Nanobody variants against a DUF2141 protein

The target is a DUF2141 domain-containing protein from Capnocytophaga.

Target sequence: MTSSVIYSRLNVKMKSGDTAFSEDISLEKGTCVGVVFIPFKKQEPEFAVDIEIRLPQGGVLLNPTDYRDYTHKGGGFFNGMKQVNFPTNNNRFFISVNSENQLVNDFNGQLIFAIKREEE

Starting nanobody, numbered sequentially along the chain: EVQLVESGGGVVQPGGSLRLSCAASGSISSFYHLYWYRQAAGIERELIATIDSGGDTMYVDSVKGRFTISRDNSENTMYLQMNSLRAEDTGLYYCAADEDVRSLYIDYWGQGTLVTVSS

Computed backbone of the complex, before any changes:
């Protein structure tokens, strides 16, 4: 039996001078088992740039932590993702990226979610 | 300093095939992840496939079963075999690489090779 793992993607696009980014993503029914943020180039902010994932009603699903908590930890693509375990229930999730200070450089990358679907 | 140069793009009819190459000016054995991204007009670039140093691959659903990523460390080249091409595969294809085993960010980007799928 293969549970199919699919990957959903959200581009984070923040320009120099920005402090906030927010967007939503619909995650297919299943269980989110991994999250990773891949910056498109080297990032060296001397302050926190937090990523937060919220439920549709605004409740916090993953408390805000610095984006470095979401970067890949090495190994195979899935195994190096931040390991999480929450039901998606066909929900729309809200993503916030908040910088403690105005960004000096563009902060661009891709947030990727690994969803384990249940076969019917 | 490493440079990545893509080649193999071109114009092809729907259902056709292309093989893209990404040649590195240095050894690709030092890279942990190699990536193919694509960018259609008006859209931000998006990840489509990865291959790690051990040969483990990942494909996004839209290309799974049609595209095959591979690497040849002896020729310092990564490939993307694209079969059953569709109009929505049209775009600029970038190779990318990271050097850190933790994949903290993309270290190198190529300039891109254009793939056009049209009748």
């Amino acid at each position: 039996m293969t549970s199919s793992v699919i990957y959903s993607r959200l581009n984070v696009k923040m320009k120099s001078g920005d402090t906030a980014f927010s967007e939503d993503i619909s995650l297919e029914k299943g269980t989110c088992v991994g999250v990773v943020f891949i910056p498109f180039k080297k990032q060296e902010p001397e302050f926190a740039v937090d990523i937060e994932i919220r439920l549709p009603q605004g409740g916090v699903l993953l408390n805000p932590t610095d984006y470095r908590d979401y970067t890949h930890k090495g190994g195979g693509f899935f195994n190096g993702m931040k390991q999480v375990n929450f039901p998606t229930n066909n929900n729309r999730f809200f993503i916030s990226v908040n910088s403690e200070n105005q960004l000096v450089n563009d902060f661009n990358g891709q947030l990727i979610f690994a969803i384990k679907r249940e076969e019917e | 300093e490493v440079q990545l140069v893509e080649s193999g793009g071109g114009v092809v009819q729907p259902g056709g095939s292309l093989r893209l190459s990404c040649a590195a000016s240095g050894s690709i054995s030092s890279f942990y992840h190699l990536y193919w991204y694509r960018q259609a007009a008006g859209i931000e670039r998006e990840l489509i496939a990865t291959i790690d140093s051990g040969g483990d691959t990942m494909y996004v659903d839209s290309v799974k079963g049609r595209f095959t990523i591979s690497r040849d460390n002896s020729e310092n080249t990564m490939y993307l075999q694209m079969n059953s091409l569709r109009a929505e595969d049209t775009g600029l294809y970038y190779c990318a690489a990271d050097e850190d085993v933790r994949s903290l960010y993309i270290d190198y980007w190529g300039q891109g090779t254009l793939v056009t799928v049209s009748s």

Every structure and binding outcome here is computed from models of the complex, and none is measured.

1. Following Y105W, in the binder's CDR3 loop, predicted binding to the target is greatly reduced. The original tyrosine lies against target P39, K41 and K42. With tryptophan there, the nanobody cannot be placed reliably on the target, so we have no new contacts to read. The larger double ring may simply be too bulky for this spot. The starting design remains the running best.

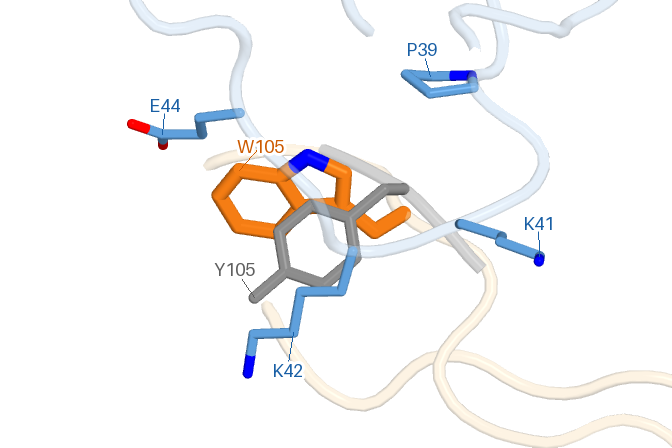
Binder mutation Y105W beside target P39, K41, K42 and E44, with the old side chain gray, the new one orange and target residues blue. The close-ups each come from a single predicted structure, whose polar contacts are dashed; some don't hold up in repeat predictions, and the text doesn't count them.

2. What H33Y and Y105W produce together is weaker predicted binding. Binder H33, in CDR1, only grazes target H72, G75 and F77, while Y105 rests on target P39, K41 and K42. Where their replacements sit is uncertain. The loss is smaller than with Y105W alone, which hints that a larger ring at position 33 offers some compensation, but we keep neither mutation.

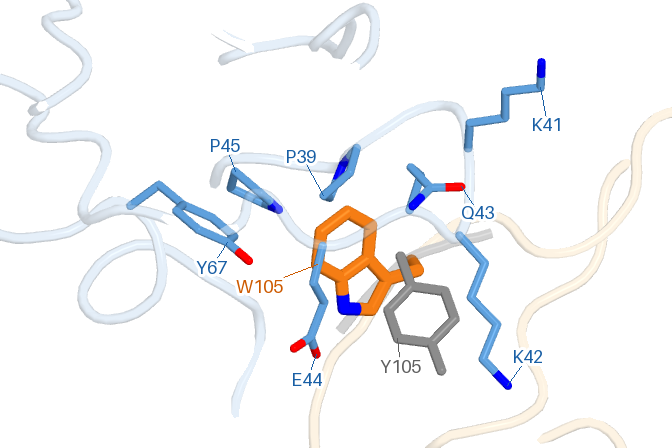
Y105W with target P39, K41, K42, Q43, E44, P45 and Y67.

3. Y32S with I106L is, by prediction, probably a much worse binder. In CDR1, Y32 lies against target G75 and hydrogen bonds to its backbone. In CDR3, I106 packs against target I38 and F40 and makes a backbone hydrogen bond with P39. Serine is probably too short to stand in for tyrosine, and leucine branches differently from isoleucine. With no dependable structure for the pair, we cannot divide the blame, and both are dropped.

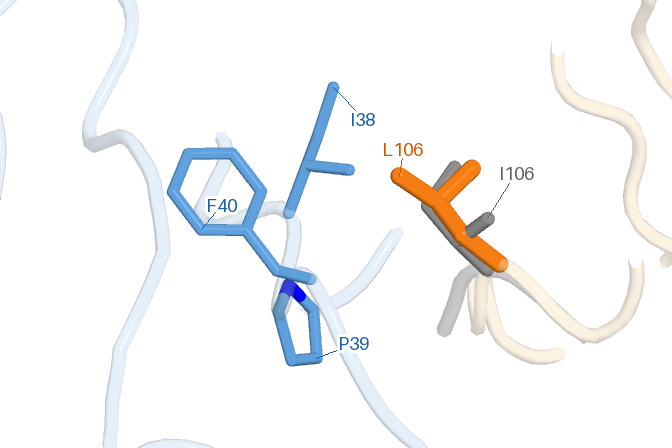
I106L with target I38, P39 and F40.

4. When you put V101H and I106E into the binder, predicted affinity falls sharply. V101, in CDR3, only brushes target G74 and G75, whereas I106 covers the hydrophobic side chains of target I38 and F40. The variant finds no convincing placement. Pressing a charged glutamate against that greasy surface is a plausible cause, although the histidine may contribute too. We stay with the starting design.

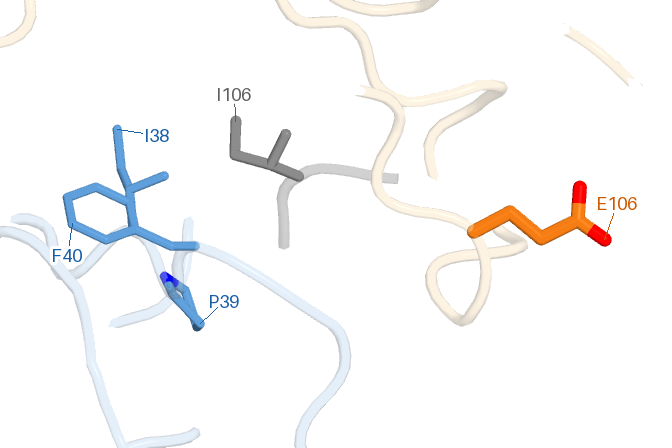
I106E, with the variant laid onto the earlier design's pose, beside target I38, P39 and F40.

5. Our model suggests that L104F has little effect on recognition of the target. This CDR3 leucine makes glancing contact with target P39, T71 and H72. Phenylalanine settles against T71, but the neighboring binder residue S103 loses its packing against H72. The gain and the loss may roughly cancel, and the running best is unchanged.

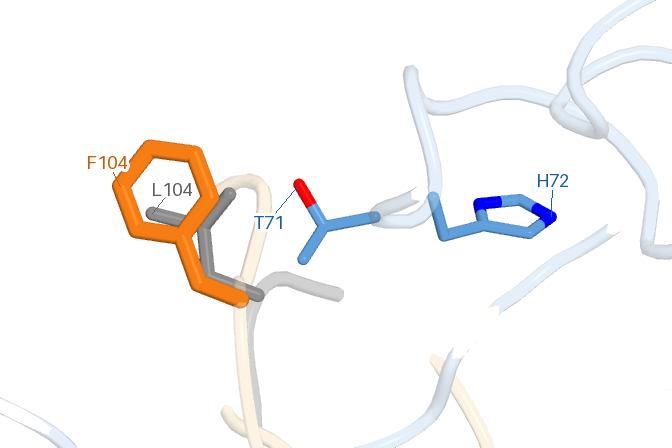
L104F with target T71 and H72.

6. Following M58F and Y105W, modeled binding is greatly reduced. Binder M58, in CDR2, packs against target Y7 and F77, a different patch from the one under Y105. The new complex is too uncertain to interpret. Since Y105W causes a large loss by itself, this round tells us little about position 58, and we carry neither mutation forward.

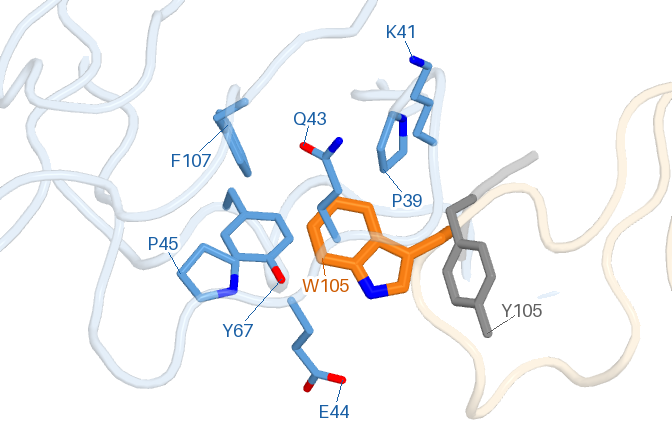
Y105W with target P39, K41, Q43, E44, P45, Y67 and F107.

7. What M58F produces on its own is much weaker predicted binding. You might expect phenylalanine to suit the aromatic rings of target Y7 and F77, yet the variant has no well-defined position on the target. Methionine is slender and flexible, and it may adapt to those rings in a way that a rigid phenyl group cannot. The methionine stays.

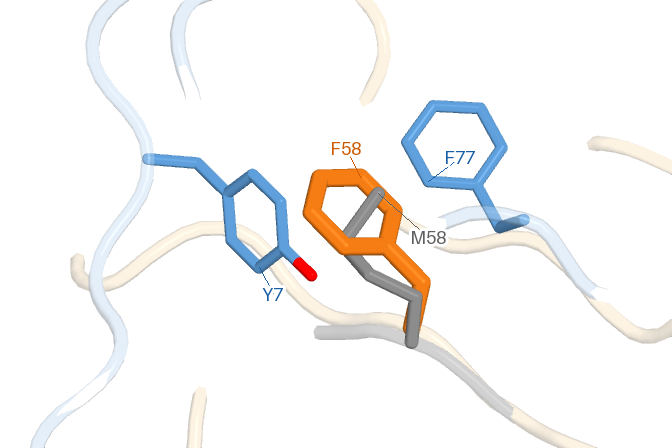
M58F with target Y7 and F77.

8. H33F with M58F is predicted to make a worse binder. The pair alters both the light contact of binder H33 with target H72, G75 and F77 and the packing of M58 against target Y7 and F77, and we get no trustworthy structure. Still, the loss is milder than with M58F alone, so a larger ring at position 33 again seems to offset some damage. The starting design remains the running best.

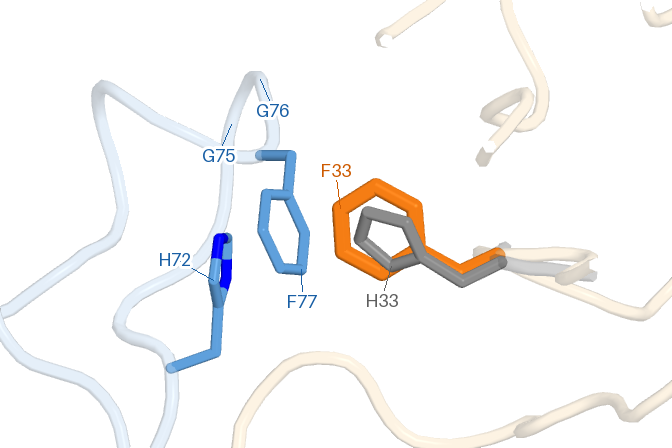
H33F with target H72, G75, G76 and F77.

9. When you put H33F alone into the binder, predicted affinity rises. Where histidine only skims the surface, phenylalanine packs against target H72 and F77. Nearby, binder L104 takes over from S103 in packing against H72. A somewhat larger, less polar ring probably makes a better partner for these aromatic side chains. This variant becomes the running best.

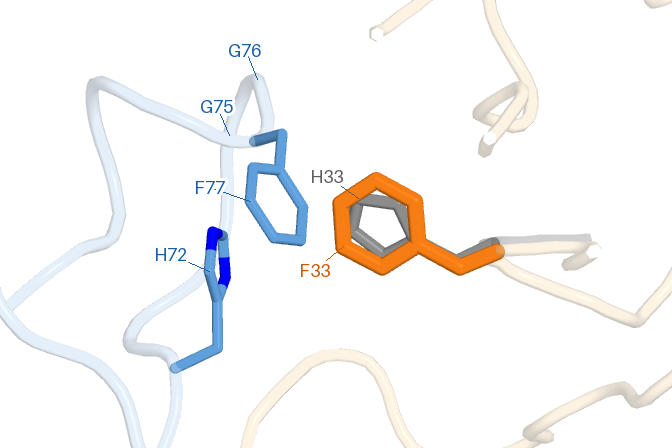
H33F with target H72, G75, G76 and F77.

10. Our model suggests that L104F, now added to H33F, enhances recognition of the target. The leucine lies against target H72, and phenylalanine holds that contact while reaching G74 as well. Binder L47, in the framework, also picks up packing against target F77. Recall that the same mutation is neutral in round 5, where the ring meets T71 instead, so its value appears to depend on F33. We carry both phenylalanines forward.

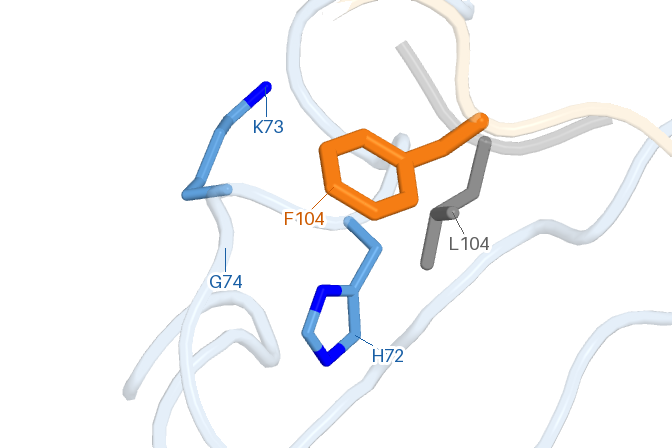
L104F with target H72, K73 and G74.

11. Following D56E and I106L, computed binding is greatly reduced, and the nanobody's placement becomes unreliable. Binder D56, in CDR2, has no consistent contact with the target, while I106 engages target I38, P39 and F40. Suspicion therefore falls on the leucine, which also appears in round 3 and may have the wrong shape for this surface, although neither round isolates it. The running best stands.

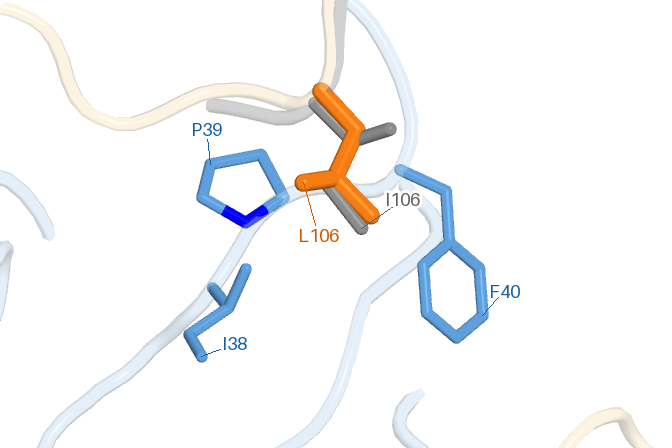
I106L with target I38, P39 and F40.

12. What Y105A produces is essentially unaltered predicted binding. Alanine gives up the tyrosine's contact with target K41 but still sits against P39 and K42. The aromatic ring thus seems to add little here: removing it is tolerated, whereas enlarging it to tryptophan is costly. With no clear gain, the running best keeps Y105.

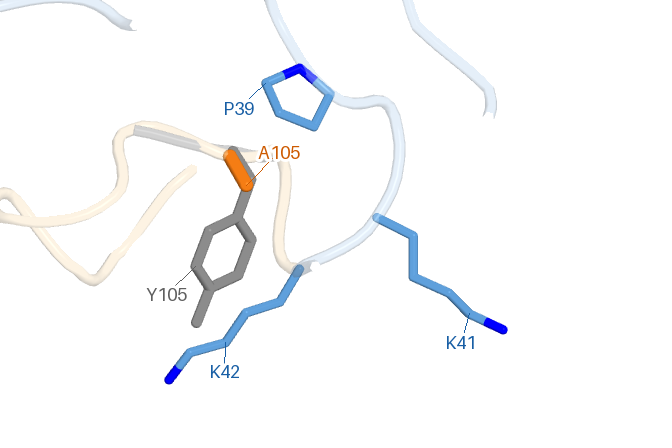
Y105A with target P39, K41 and K42.

13. Y35L, in CDR1, probably makes a worse binder, according to the model. The tyrosine just reaches target I38, and leucine has no lasting contact at all. Binder F104 gains packing against I38, but binder L47 loses its backbone hydrogen bond to target R9. The tyrosine may help seat the surrounding interface more than its light contact suggests, and we retain it.

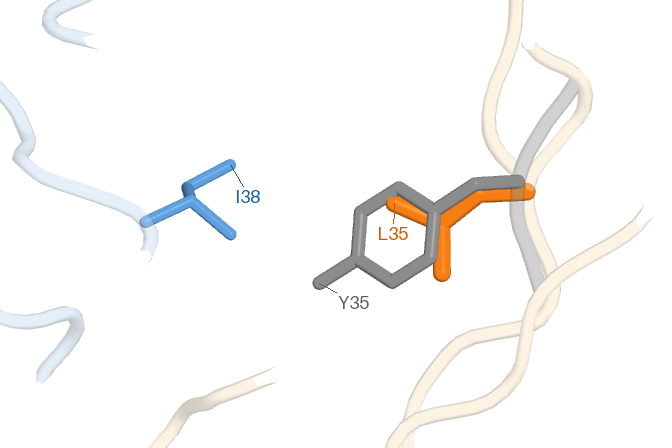
Y35L with target I38.

14. When you put Y32L and Y59T into the binder, expected affinity falls. Leucine at position 32 loses both the packing and the hydrogen bond to target G75, while threonine at position 59, in CDR2, gives up only a faint contact with target Y7. Position 32 is the likelier cause, since glycine leaves backbone exposed for a tyrosine hydroxyl to bind and leucine has no such group. The pair cannot prove that, and neither mutation is kept.

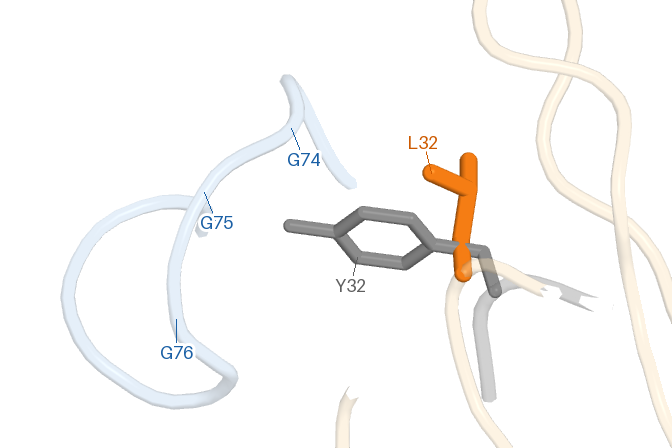
Y32L with target G74, G75 and G76.

15. Our model suggests that Y59V with Y105G enhances recognition of the target. Valine loses the slight contact with target Y7, and glycine only skims target P39 and K42. Binder Y32 leaves target G75 to pack against H72, hydrogen bonding to it and to the backbone of G74, while binder R45 loses its packing against target F40. These exchanges do not clearly explain the gain, and neither mutation can claim it alone. Both enter the running best.

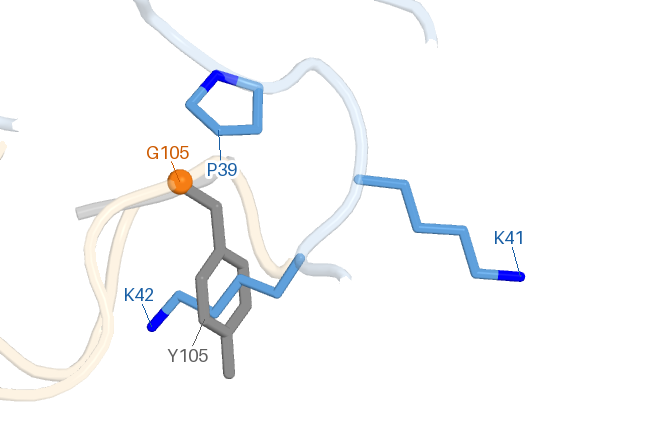
Y105G with target P39, K41 and K42.

16. Following M58F and G105A, predicted binding is greatly reduced. This time we can see F58 lying against target Y7 and F77, the same partners methionine has. Alanine packs against target P39, binder F104 gains packing against G74, and binder Y32 trades H72 and G74 for its hydrogen bond to G75. The contacts do not account for so large a loss, but round 7 points toward M58F. We discard the pair.

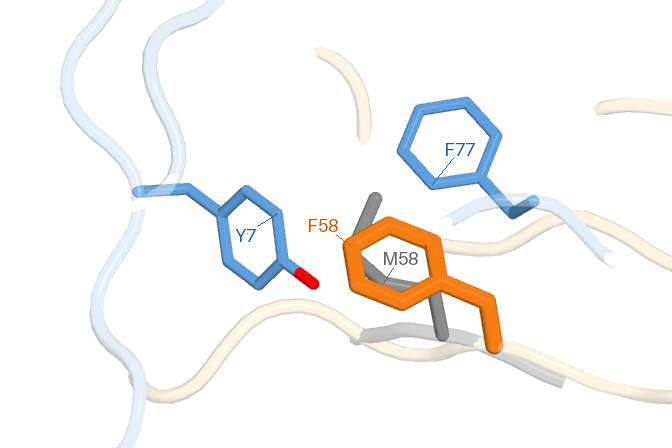
M58F with target Y7 and F77.

17. What D98N and G105A produce, both in CDR3, is tighter predicted binding. Neutral asparagine gives up the aspartate's salt bridge to target K42, while alanine packs against target P39 and K42, which glycine scarcely reaches. Binder Y32 returns from target H72 and G74 to G75, and binder R45 regains its packing against F40. Better packing may outweigh the lost charge pair, though the two mutations are not separated here. This becomes the running best.

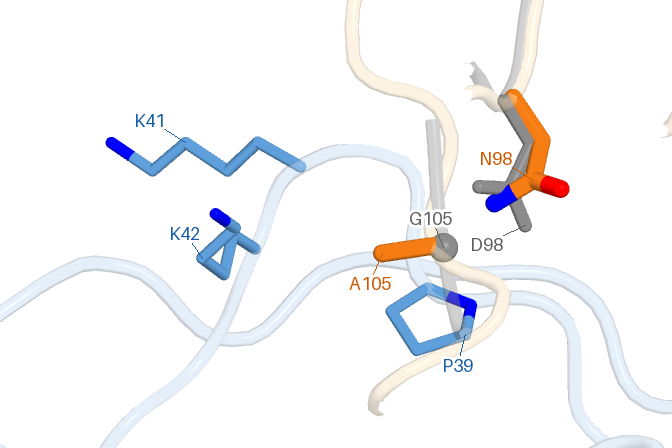
G105A and D98N with target P39, K41 and K42.

The best design overall comes from round 17. It carries H33F, Y59V, D98N, L104F and Y105A relative to the start, and it is predicted to bind far better, with a confidently modeled interface.

Final sequence: EVQLVESGGGVVQPGGSLRLSCAASGSISSFYFLYWYRQAAGIERELIATIDSGGDTMVVDSVKGRFTISRDNSENTMYLQMNSLRAEDTGLYYCAANEDVRSFAIDYWGQGTLVTVSS

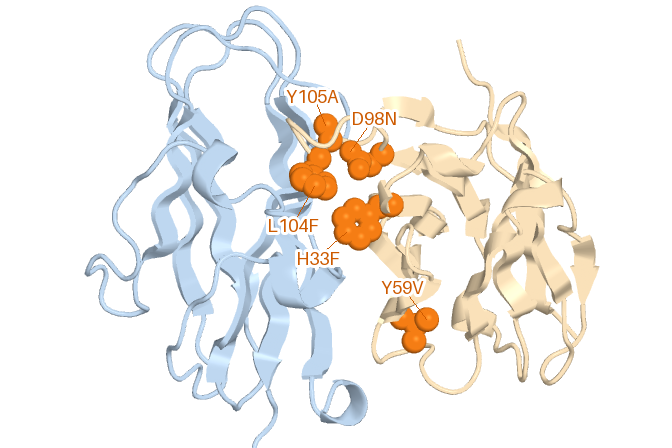
The whole final complex, with the target pale blue, the binder pale orange and side chains that differ from the start as orange spheres.

So what does this target want? The predictions favor a binder that uses its framework as well as its loops. Binder Y37, R45 and W109 gather around target F40, and L47 and T50 meet target F77. Acidic E44, E46 and D61 pair with target K13, R9 and R117, respectively, while R45 and L47 add backbone hydrogen bonds. These framework positions are never varied, so their importance is inferred from the modeled structure.

In the loops, the predictions favor aromatic side chains facing the target stretch from H72 to F77: tyrosine at binder position 32, phenylalanine at 33 and, once that is present, phenylalanine at 104. They also favor flexible methionine at 58, tyrosine at 35 and isoleucine at 106. Position 105 needs only a small residue. V59 and N98 are accepted as parts of favorable pairs, and binder D100 supplies a salt bridge to target K42 in the final model.

The predictions argue against tryptophan at 105, phenylalanine at 58 and leucine at 35. On the evidence of paired mutations, they also discourage serine or leucine at 32, and leucine or glutamate at 106. Extra bulk is favored around target H72, but not beside target Y7 or P39.